Reshaping a minibinder for a bacterial FeoA domain

The target is a bacterial ferrous iron transporter FeoA domain-containing protein: MGKIEAAFHKRLKECPDQTVRLLVRVTGDISQATTRLTELGATVLRSFTLTDTVAVTCSGSTAAALLQEPWVQAIEEDRQVFTQSNGAENQGSSQGGKHDRNQDRVCTG

The starting design is a 77-residue helical minibinder: SSLVELLIKLLKQFLENRYSNFEDLLEIFLEIFEDKMSEEAIELIRNFLKRAKKGEVTISGVLEFFEKIIEYAKENQ

Modelled complex:
């Protein structure tokens, strides 16, 4: 599969100046990866050696450019994860059934 | 150790499945192992669960939590 989810990649291209919080999965030496991420314009927040992952903030254009680096295995947005405490499973049926992706591409930066 | 191995299994399960019952698993883990863990490690788990119930945990937050708790577990063997 690709290095990035298609919907996220599209958002990066539509909003190149928007700051994103990113998780970058890397190959090789993670200390070296953090140095190269900084040189490419990302702000390194921390690294996670158990999972070969570096948390950064950067512009959408910087995030998209990381896809060209051979040492970058994958990138994803550092999203909130749901931890369900009440056990309800609302299938996320998206009642309207339509995508608001055709909504304007206004980027808040 | 068996504690570290269990924690690595939980991390792998989270990474693969984003378990919806992950909070419940951590509470059960805490009840079983609290007498084998430092007060600092117990507090780390309790604070993590409190934030998770508020919906304040990111993927990086889960990764940070596991790195800290695994480190505590290694130092207790």
């Amino acid at each position: 599969m690709g290095k990035i989810e298609a919907a996220f990649h599209k958002r990066l291209k539509e909003c190149p100046d928007q700051t994103v919080r990113l998780l970058v999965r890397v190959t090789g030496d993670i200390s070296q990866a953090t140095t190269r991420l900084t040189e490419l314009g990302a702000t390194v927040l921390r690294s996670f050696t158990l999972t070969d992952t570096v948390a950064v903030t950067c512009s959408g254009s910087t995030a998209a450019a990381l896809l060209q680096e051979p040492w970058v295995q994958a990138i994803e947005e550092d999203r909130q994860v749901f931890t369900q405490s009440n056990g309800a499973e609302n299938q996320g049926s998206s009642q309207g059934g339509k995508h608001d992706r055709n909504q304007d591409r206004v980027c808040t930066g | 150790s068996s504690l570290v191995e269990l924690l690595i299994k939980l991390l792998k399960q989270f990474l693969e499945n984003r378990y919806s019952n992950f909070e419940d698993l951590l509470e059960i883990f805490l009840e079983i192992f609290e007498d084998k863990m430092s007060e600092e490690a117990i507090e780390l788990i309790r604070n993590f669960l409190k934030r998770a119930k508020k919906g304040e945990v990111t993927i990086s937050g889960v990764l940070e939590f596991f790195e800290k708790i695994i480190e505590y577990a290694k130092e207790n063997q």

The binder covers a largely nonpolar patch around the target's Leu23, Phe48, Leu50 and Thr51, flanked by the charged Arg46 and Glu76. It also forms backbone hydrogen bonds along the target's loop from Asp78 to Thr83. All structures and effects here are model predictions, plausible but untested.

Each variant is built on the best design so far and compared with it. Swapped residues are always the binder's, and the residues they touch are the target's.

We begin with isoleucine in place of Phe14, methionine in place of Arg18, valine in place of Leu63 and arginine in place of Glu67. The old residues touch, respectively, Val81, Glu76, Phe48 with Thr53, and a stretch from Arg46 to Leu50. These swaps decrease predicted affinity, so the starting design stays. Salt bridges to Glu76 and Arg46 disappear, along with some packing, and any of those losses could contribute.

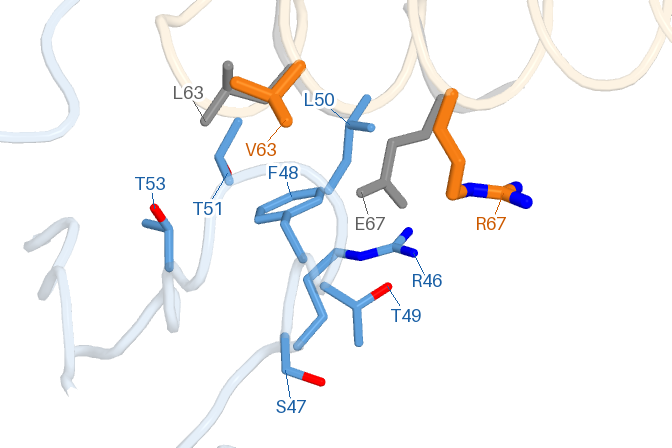
Binder Arg67 and Val63 near target Arg46, Phe48 and Thr53, with old side chains gray, new ones orange and target residues blue. In every panel, a dashed line is a polar contact in that particular model; a bond that most other predictions lack is treated as absent in the text.

Next come leucine in place of Phe14, which rests on Val81, and isoleucine in place of Ala52, whose backbone bonds to Thr83. The binder is predicted to bind about as tightly, and neither is kept. Leu14 loses contact and Ile52 only grazes the loop, suggesting both original contacts are dispensable.

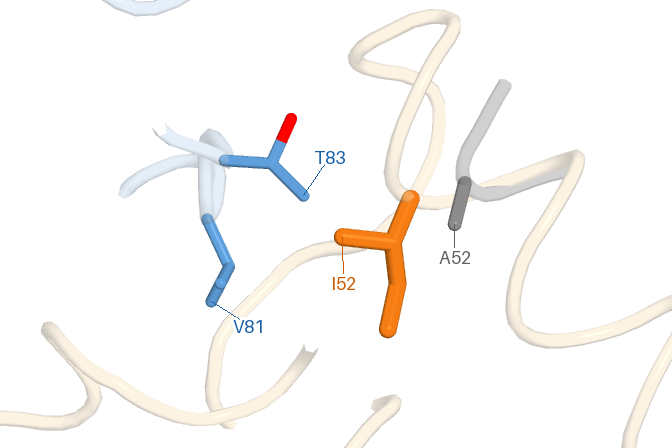
Isoleucine in place of binder Ala52, beside target Val81 and Thr83.

In the first helix, we try arginine in place of Lys12, which has no lasting contact, and valine in place of Leu15, which meets Thr51. This yields a firmer predicted grip, and both carry forward. Arg12 hydrogen-bonds to Leu50's backbone, while Val15 touches Arg25 as well as Thr51. Either may help the helix settle against the target.

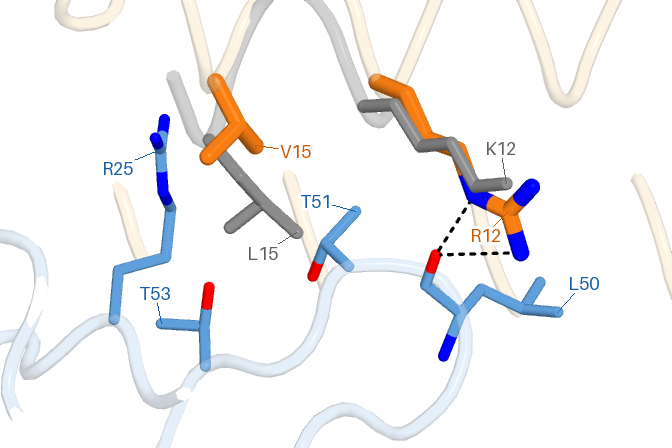
Binder Val15 and Arg12 near target Arg25, Leu50 and Thr51, with the old binder overlaid on the new pose.

The next variant has tyrosine in place of Phe14, phenylalanine in place of Tyr19, leucine in place of Ile59 and threonine in place of Glu64. Phe14 now has no stable partner, Tyr19 touches Glu76, Ile59 contacts Leu23, Arg79 and Val81, and Glu64 pairs with Arg46. The modelled interaction is reinforced, and all four stay. Tyr14 brushes Val81, Leu59 preserves the old contacts, and Thr64 hydrogen-bonds to Arg46. Phe19 adds Leu23, a plausible benefit of a less polar ring, though no swap is isolated.

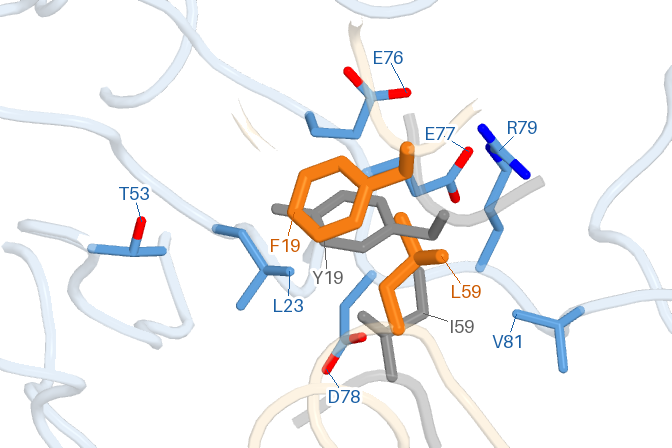
Binder Leu59 and Phe19 around target Leu23, Glu76 and Val81.

Now take aspartate in place of Ser1 and valine in place of Ile45, both clear of the target. In simulations, this variant binds about as favorably as the best design so far and is set aside. The new residues make no lasting contact either.

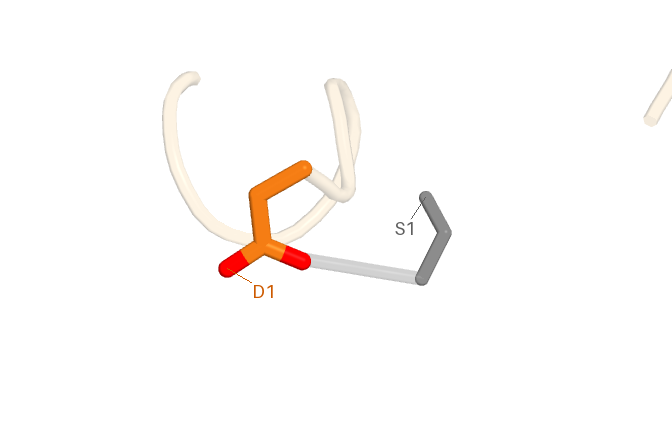
Aspartate in place of binder Ser1, with the old binder overlaid and no target residue close enough to draw.

Then come glutamine in place of Leu11 and tryptophan in place of Arg12. Both originals touch Thr51, and Arg12 also bonds to Leu50's backbone and Asp52. The target is expected to be bound less well, so we discard them. Both newcomers meet Thr51 and Trp12 reaches Arg25, but the backbone bond and salt bridge vanish. Glutamine may also be too polar for this patch.

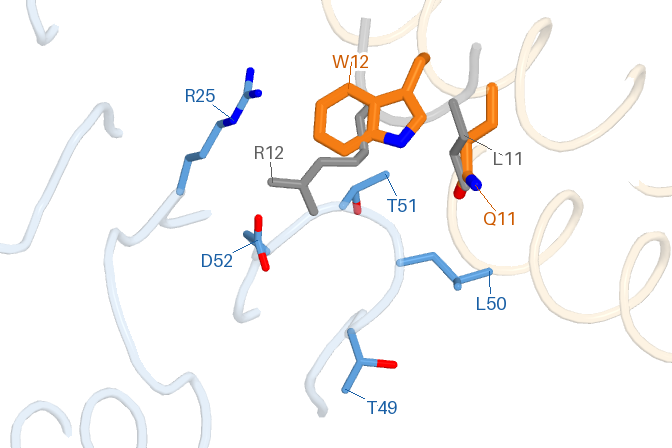
Binder Trp12 and Gln11 near target Arg25, Leu50, Thr51 and Asp52.

Another variant puts valine in place of Phe22, which lies on Val81, and alanine in place of Glu67, which contacts Arg46, Phe48 and Leu50. Predicted affinity is essentially unaltered, and the pair is dropped. Ala67 loses its contacts, while Val22 keeps Val81 and adds a backbone bond to Phe82. Either Glu67 contributes little or the new bond compensates.

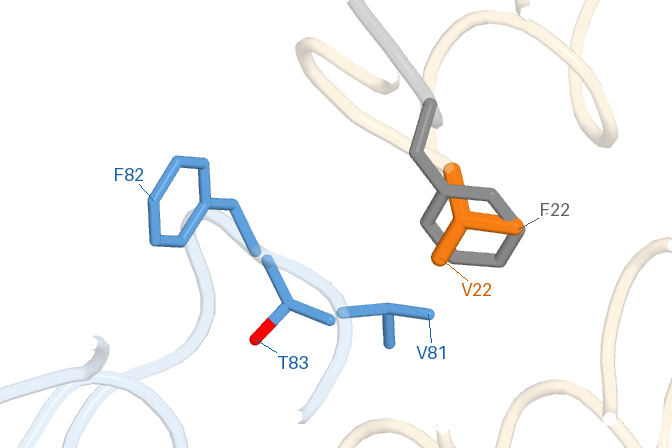
Valine in place of binder Phe22, beside target Val81, Phe82 and Thr83.

We next try asparagine in place of Arg12, with its links to Leu50, Thr51 and Asp52, and aspartate in place of Glu23, which touches Thr83 and Gln84. The modelled binder appears to hold just as tightly, and neither is adopted. Asp23 hydrogen-bonds to both neighbors. Asn12 retains Thr51 and the Leu50 backbone bond, suggesting the Asp52 salt bridge is optional.

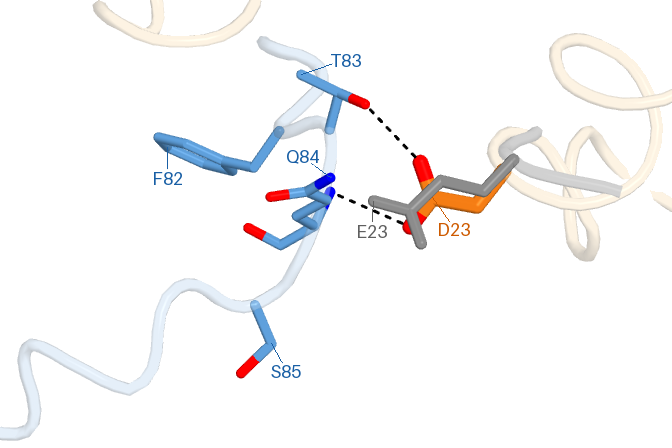
Aspartate in place of binder Glu23, beside target Thr83 and Gln84.

Consider aspartate in place of Ile8, which sits on Leu50, and glutamate in place of Arg18, here bonded to Gly2's backbone. The predicted grip is far weaker, and both are rejected. Asp8 scarcely reaches Leu50, and Glu18 grazes Glu76. One acid faces a greasy side chain and the other a like charge, both probably unfavorable.

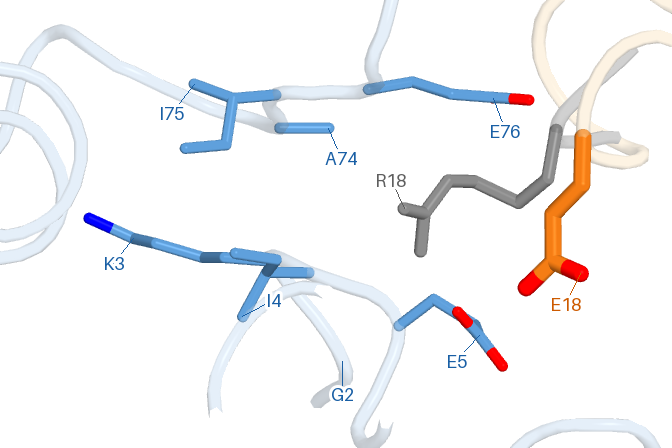
Glutamate in place of binder Arg18, near target Gly2, Ile4 and Glu76.

Next are arginine in place of Lys9 and arginine in place of Leu49, neither in steady contact with the target. The computed interaction is reinforced, making this the best design so far. Neither arginine gains a partner, so the contacts leave the improvement unexplained.

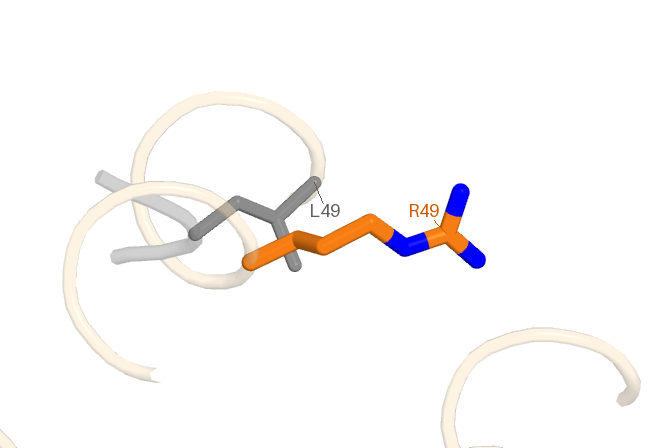
Arginine in place of binder Leu49, with no target residue close enough to draw.

We pair arginine in place of Leu6, off the interface, with aspartate in place of Glu23, now only skimming Thr83 and Gln84. In simulations, binding is about as favorable, and neither is retained. Arg6 finds no partner, and Asp23 again forms hydrogen bonds to little apparent benefit.

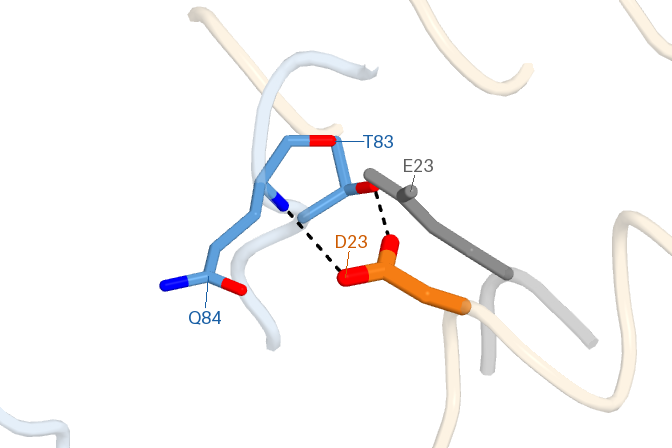
Aspartate in place of binder Glu23, alongside target Thr83 and Gln84.

The following variant has valine in place of Tyr14, histidine in place of Arg18, isoleucine in place of Glu23 and serine in place of Leu59. Tyr14 and Glu23 make glancing contacts, Arg18 engages Ile4 and Glu76, and Leu59 nestles among Leu23, Arg79 and Val81. The target is predicted to be bound less well, so we move on. Val14 loses touch, Ile23 meets Phe82, and His18 offers Glu76 a hydrogen bond instead of a salt bridge. Ser59 keeps the backbone bonds but loses the packing, a likely cost.

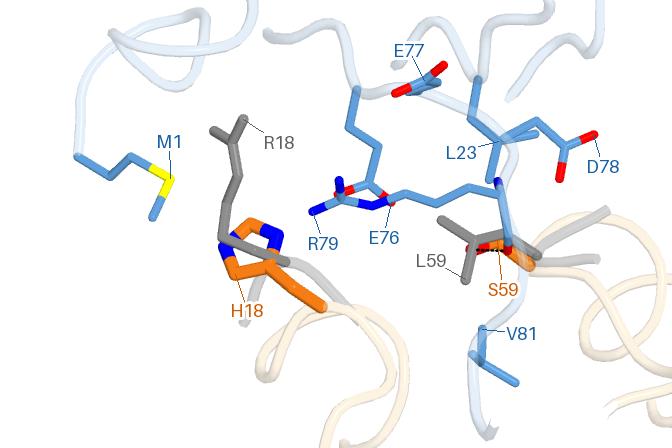
Binder Ser59 and His18 near target Leu23, Glu76, Arg79 and Val81.

Now we put alanine in place of Lys53, which brushes Thr83 and Ser85, and alanine in place of Ile70, which covers Leu50. Predicted affinity falls sharply, and the pair is discarded. Both alanines make only faint contact. Uncovering Leu50 is the likelier cause, although the swaps are not separated.

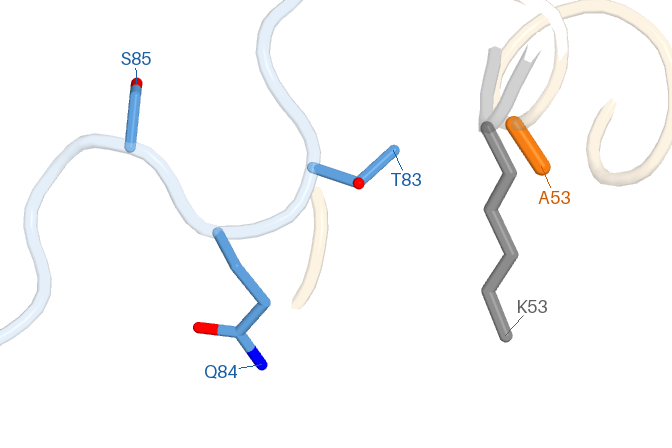
Alanine in place of binder Lys53, near target Thr83 and Ser85.

Then we try valine in place of Ile8, tyrosine in place of Arg12, glutamine in place of Arg18 and histidine in place of Glu23. The originals touch, respectively, Leu50, Leu50 with Thr51, Ile4 with Glu76, and, faintly, Thr83 with Gln84. The modelled binder holds much less tightly, and none is kept. Tyr12 adds Asp52 but loses the backbone bond, His23 stays marginal, Val8 scarcely reaches Leu50, and Gln18 shifts to Met1. The weakened Leu50 contacts and missing salt bridge probably outweigh the gains.

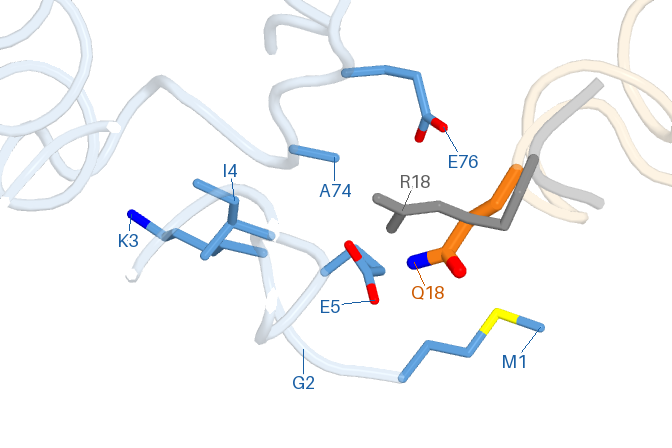
Glutamine in place of binder Arg18, near target Met1, Ile4 and Glu76.

Another set is asparagine in place of Phe19, glutamate in place of Phe22, arginine in place of Lys53 and methionine in place of Leu59. Phe19 covers Leu23 and Glu76, Phe22 covers Val81 and Thr83, Lys53 is peripheral, and Leu59 occupies its pocket. The predicted grip is far looser, and the set is dropped. Arg53 meets Ser85 and Met59 keeps most contacts, but Asn19 and Glu22 disengage. Polar side chains seem poor covers for Leu23 and Val81.

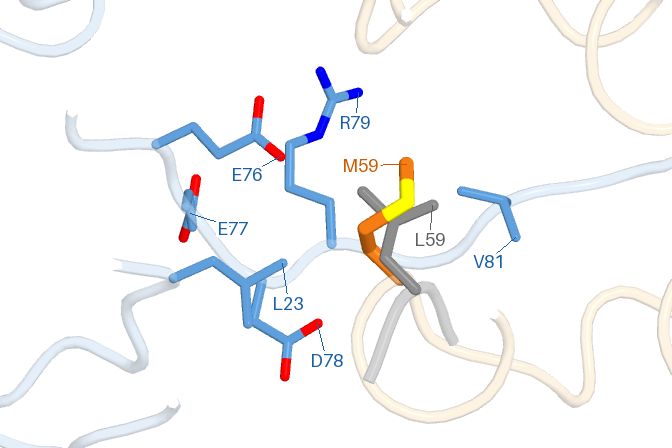
Methionine in place of binder Leu59, among target Leu23, Arg79 and Val81.

Next come methionine in place of Arg12, methionine in place of Ala52, asparagine in place of Thr58 and tryptophan in place of Leu59. Arg12 holds Leu50 and Thr51, Ala52 skims the loop, Thr58 touches Arg79, and Leu59 bridges Leu23 and Val81. The computed interaction is badly undermined, so none carries forward. Met52 and Asn58 add loop packing, but Met12 cannot supply the Leu50 hydrogen bond. Trp59 loses Leu23, perhaps because it is too bulky to seat there.

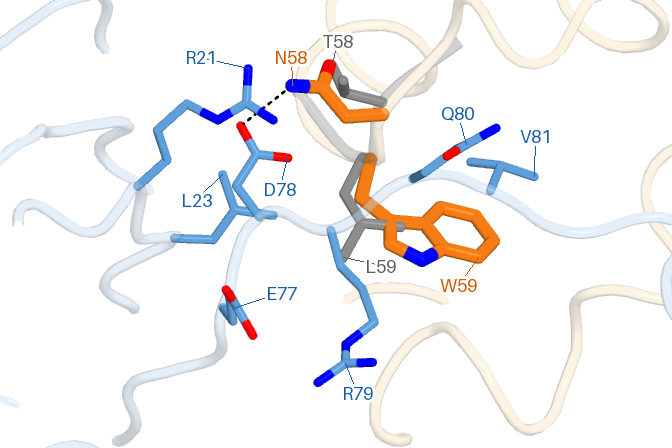
Binder Trp59 and Asn58 near target Leu23, Asp78, Arg79 and Val81.

We also try isoleucine in place of Glu16, alanine in place of Phe22, leucine in place of Glu23 and valine in place of Leu59. The glutamates make glancing contacts, while Phe22 and Leu59 both press on Val81. In simulations, this variant binds far less favorably and is set aside. Ile16 still only grazes Arg25, and Leu23 of the binder meets Thr83. Ala22 and Val59 both lose Val81, probably because they are too short.

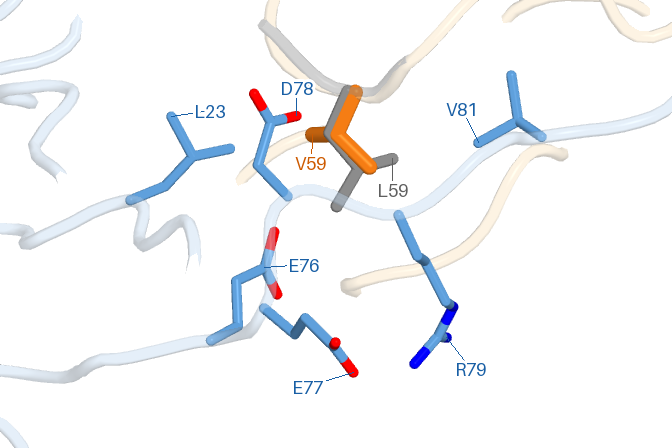
Valine in place of binder Leu59, near target Leu23, Arg79 and Val81.

Now take arginine in place of Ser60, which touches Phe48 and hydrogen-bonds to Asp78, and threonine in place of Leu63, which spans Phe48 and Thr53. The target is expected to be bound far worse, and both are rejected. Arg60 forms a salt bridge with Asp78 but approaches the positive Arg21, while Thr63 loses Thr53. Repulsion and thinner packing may both contribute.

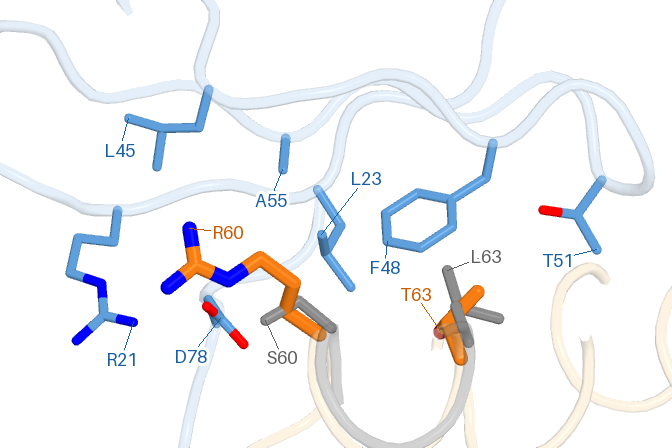
Binder Arg60 and Thr63 near target Arg21, Phe48 and Asp78.

The best design overall is the one that added Arg9 and Arg49, and it also carries Arg12, Tyr14, Val15, Phe19, Leu59 and Thr64. It is predicted to bind far better than the start, with a confidently modelled interface.

Its sequence is: SSLVELLIRLLRQYVENRFSNFEDLLEIFLEIFEDKMSEEAIELIRNFRKRAKKGEVTLSGVLTFFEKIIEYAKENQ

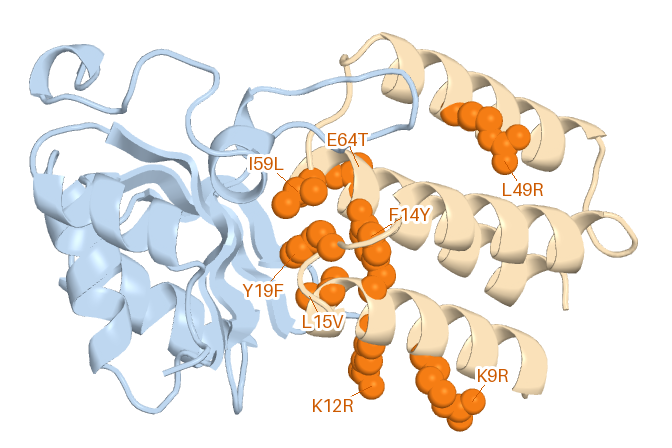
The final complex, with the target pale blue, the binder pale orange and side chains that differ from the start as orange spheres.

Because the swaps come in groups, the lessons are inferences. The predictions favor nonpolar cover for the target's Leu23 and Val81, with phenylalanine at binder position 19, leucine at 59 and a hydrophobic residue larger than alanine at 22. They favor isoleucines at binder positions 8 and 70 over the target's Leu50, Leu11 and Val15 against its Thr51, and leucine at 63 across its Phe48 and Thr53.

Around that core, the models prefer binder Arg18 facing the target's Glu76, a small serine at 60 for its Asp78, and arginine or asparagine at 12 to bond to its Leu50 backbone. Binder residues 57 to 60 supply backbone bonds to the target's loop, but these seem insufficient without side-chain packing. The changes to avoid are shrinking the nonpolar contacts or making them polar, crowding position 59, and placing like charges near the target's Glu76 or Arg21.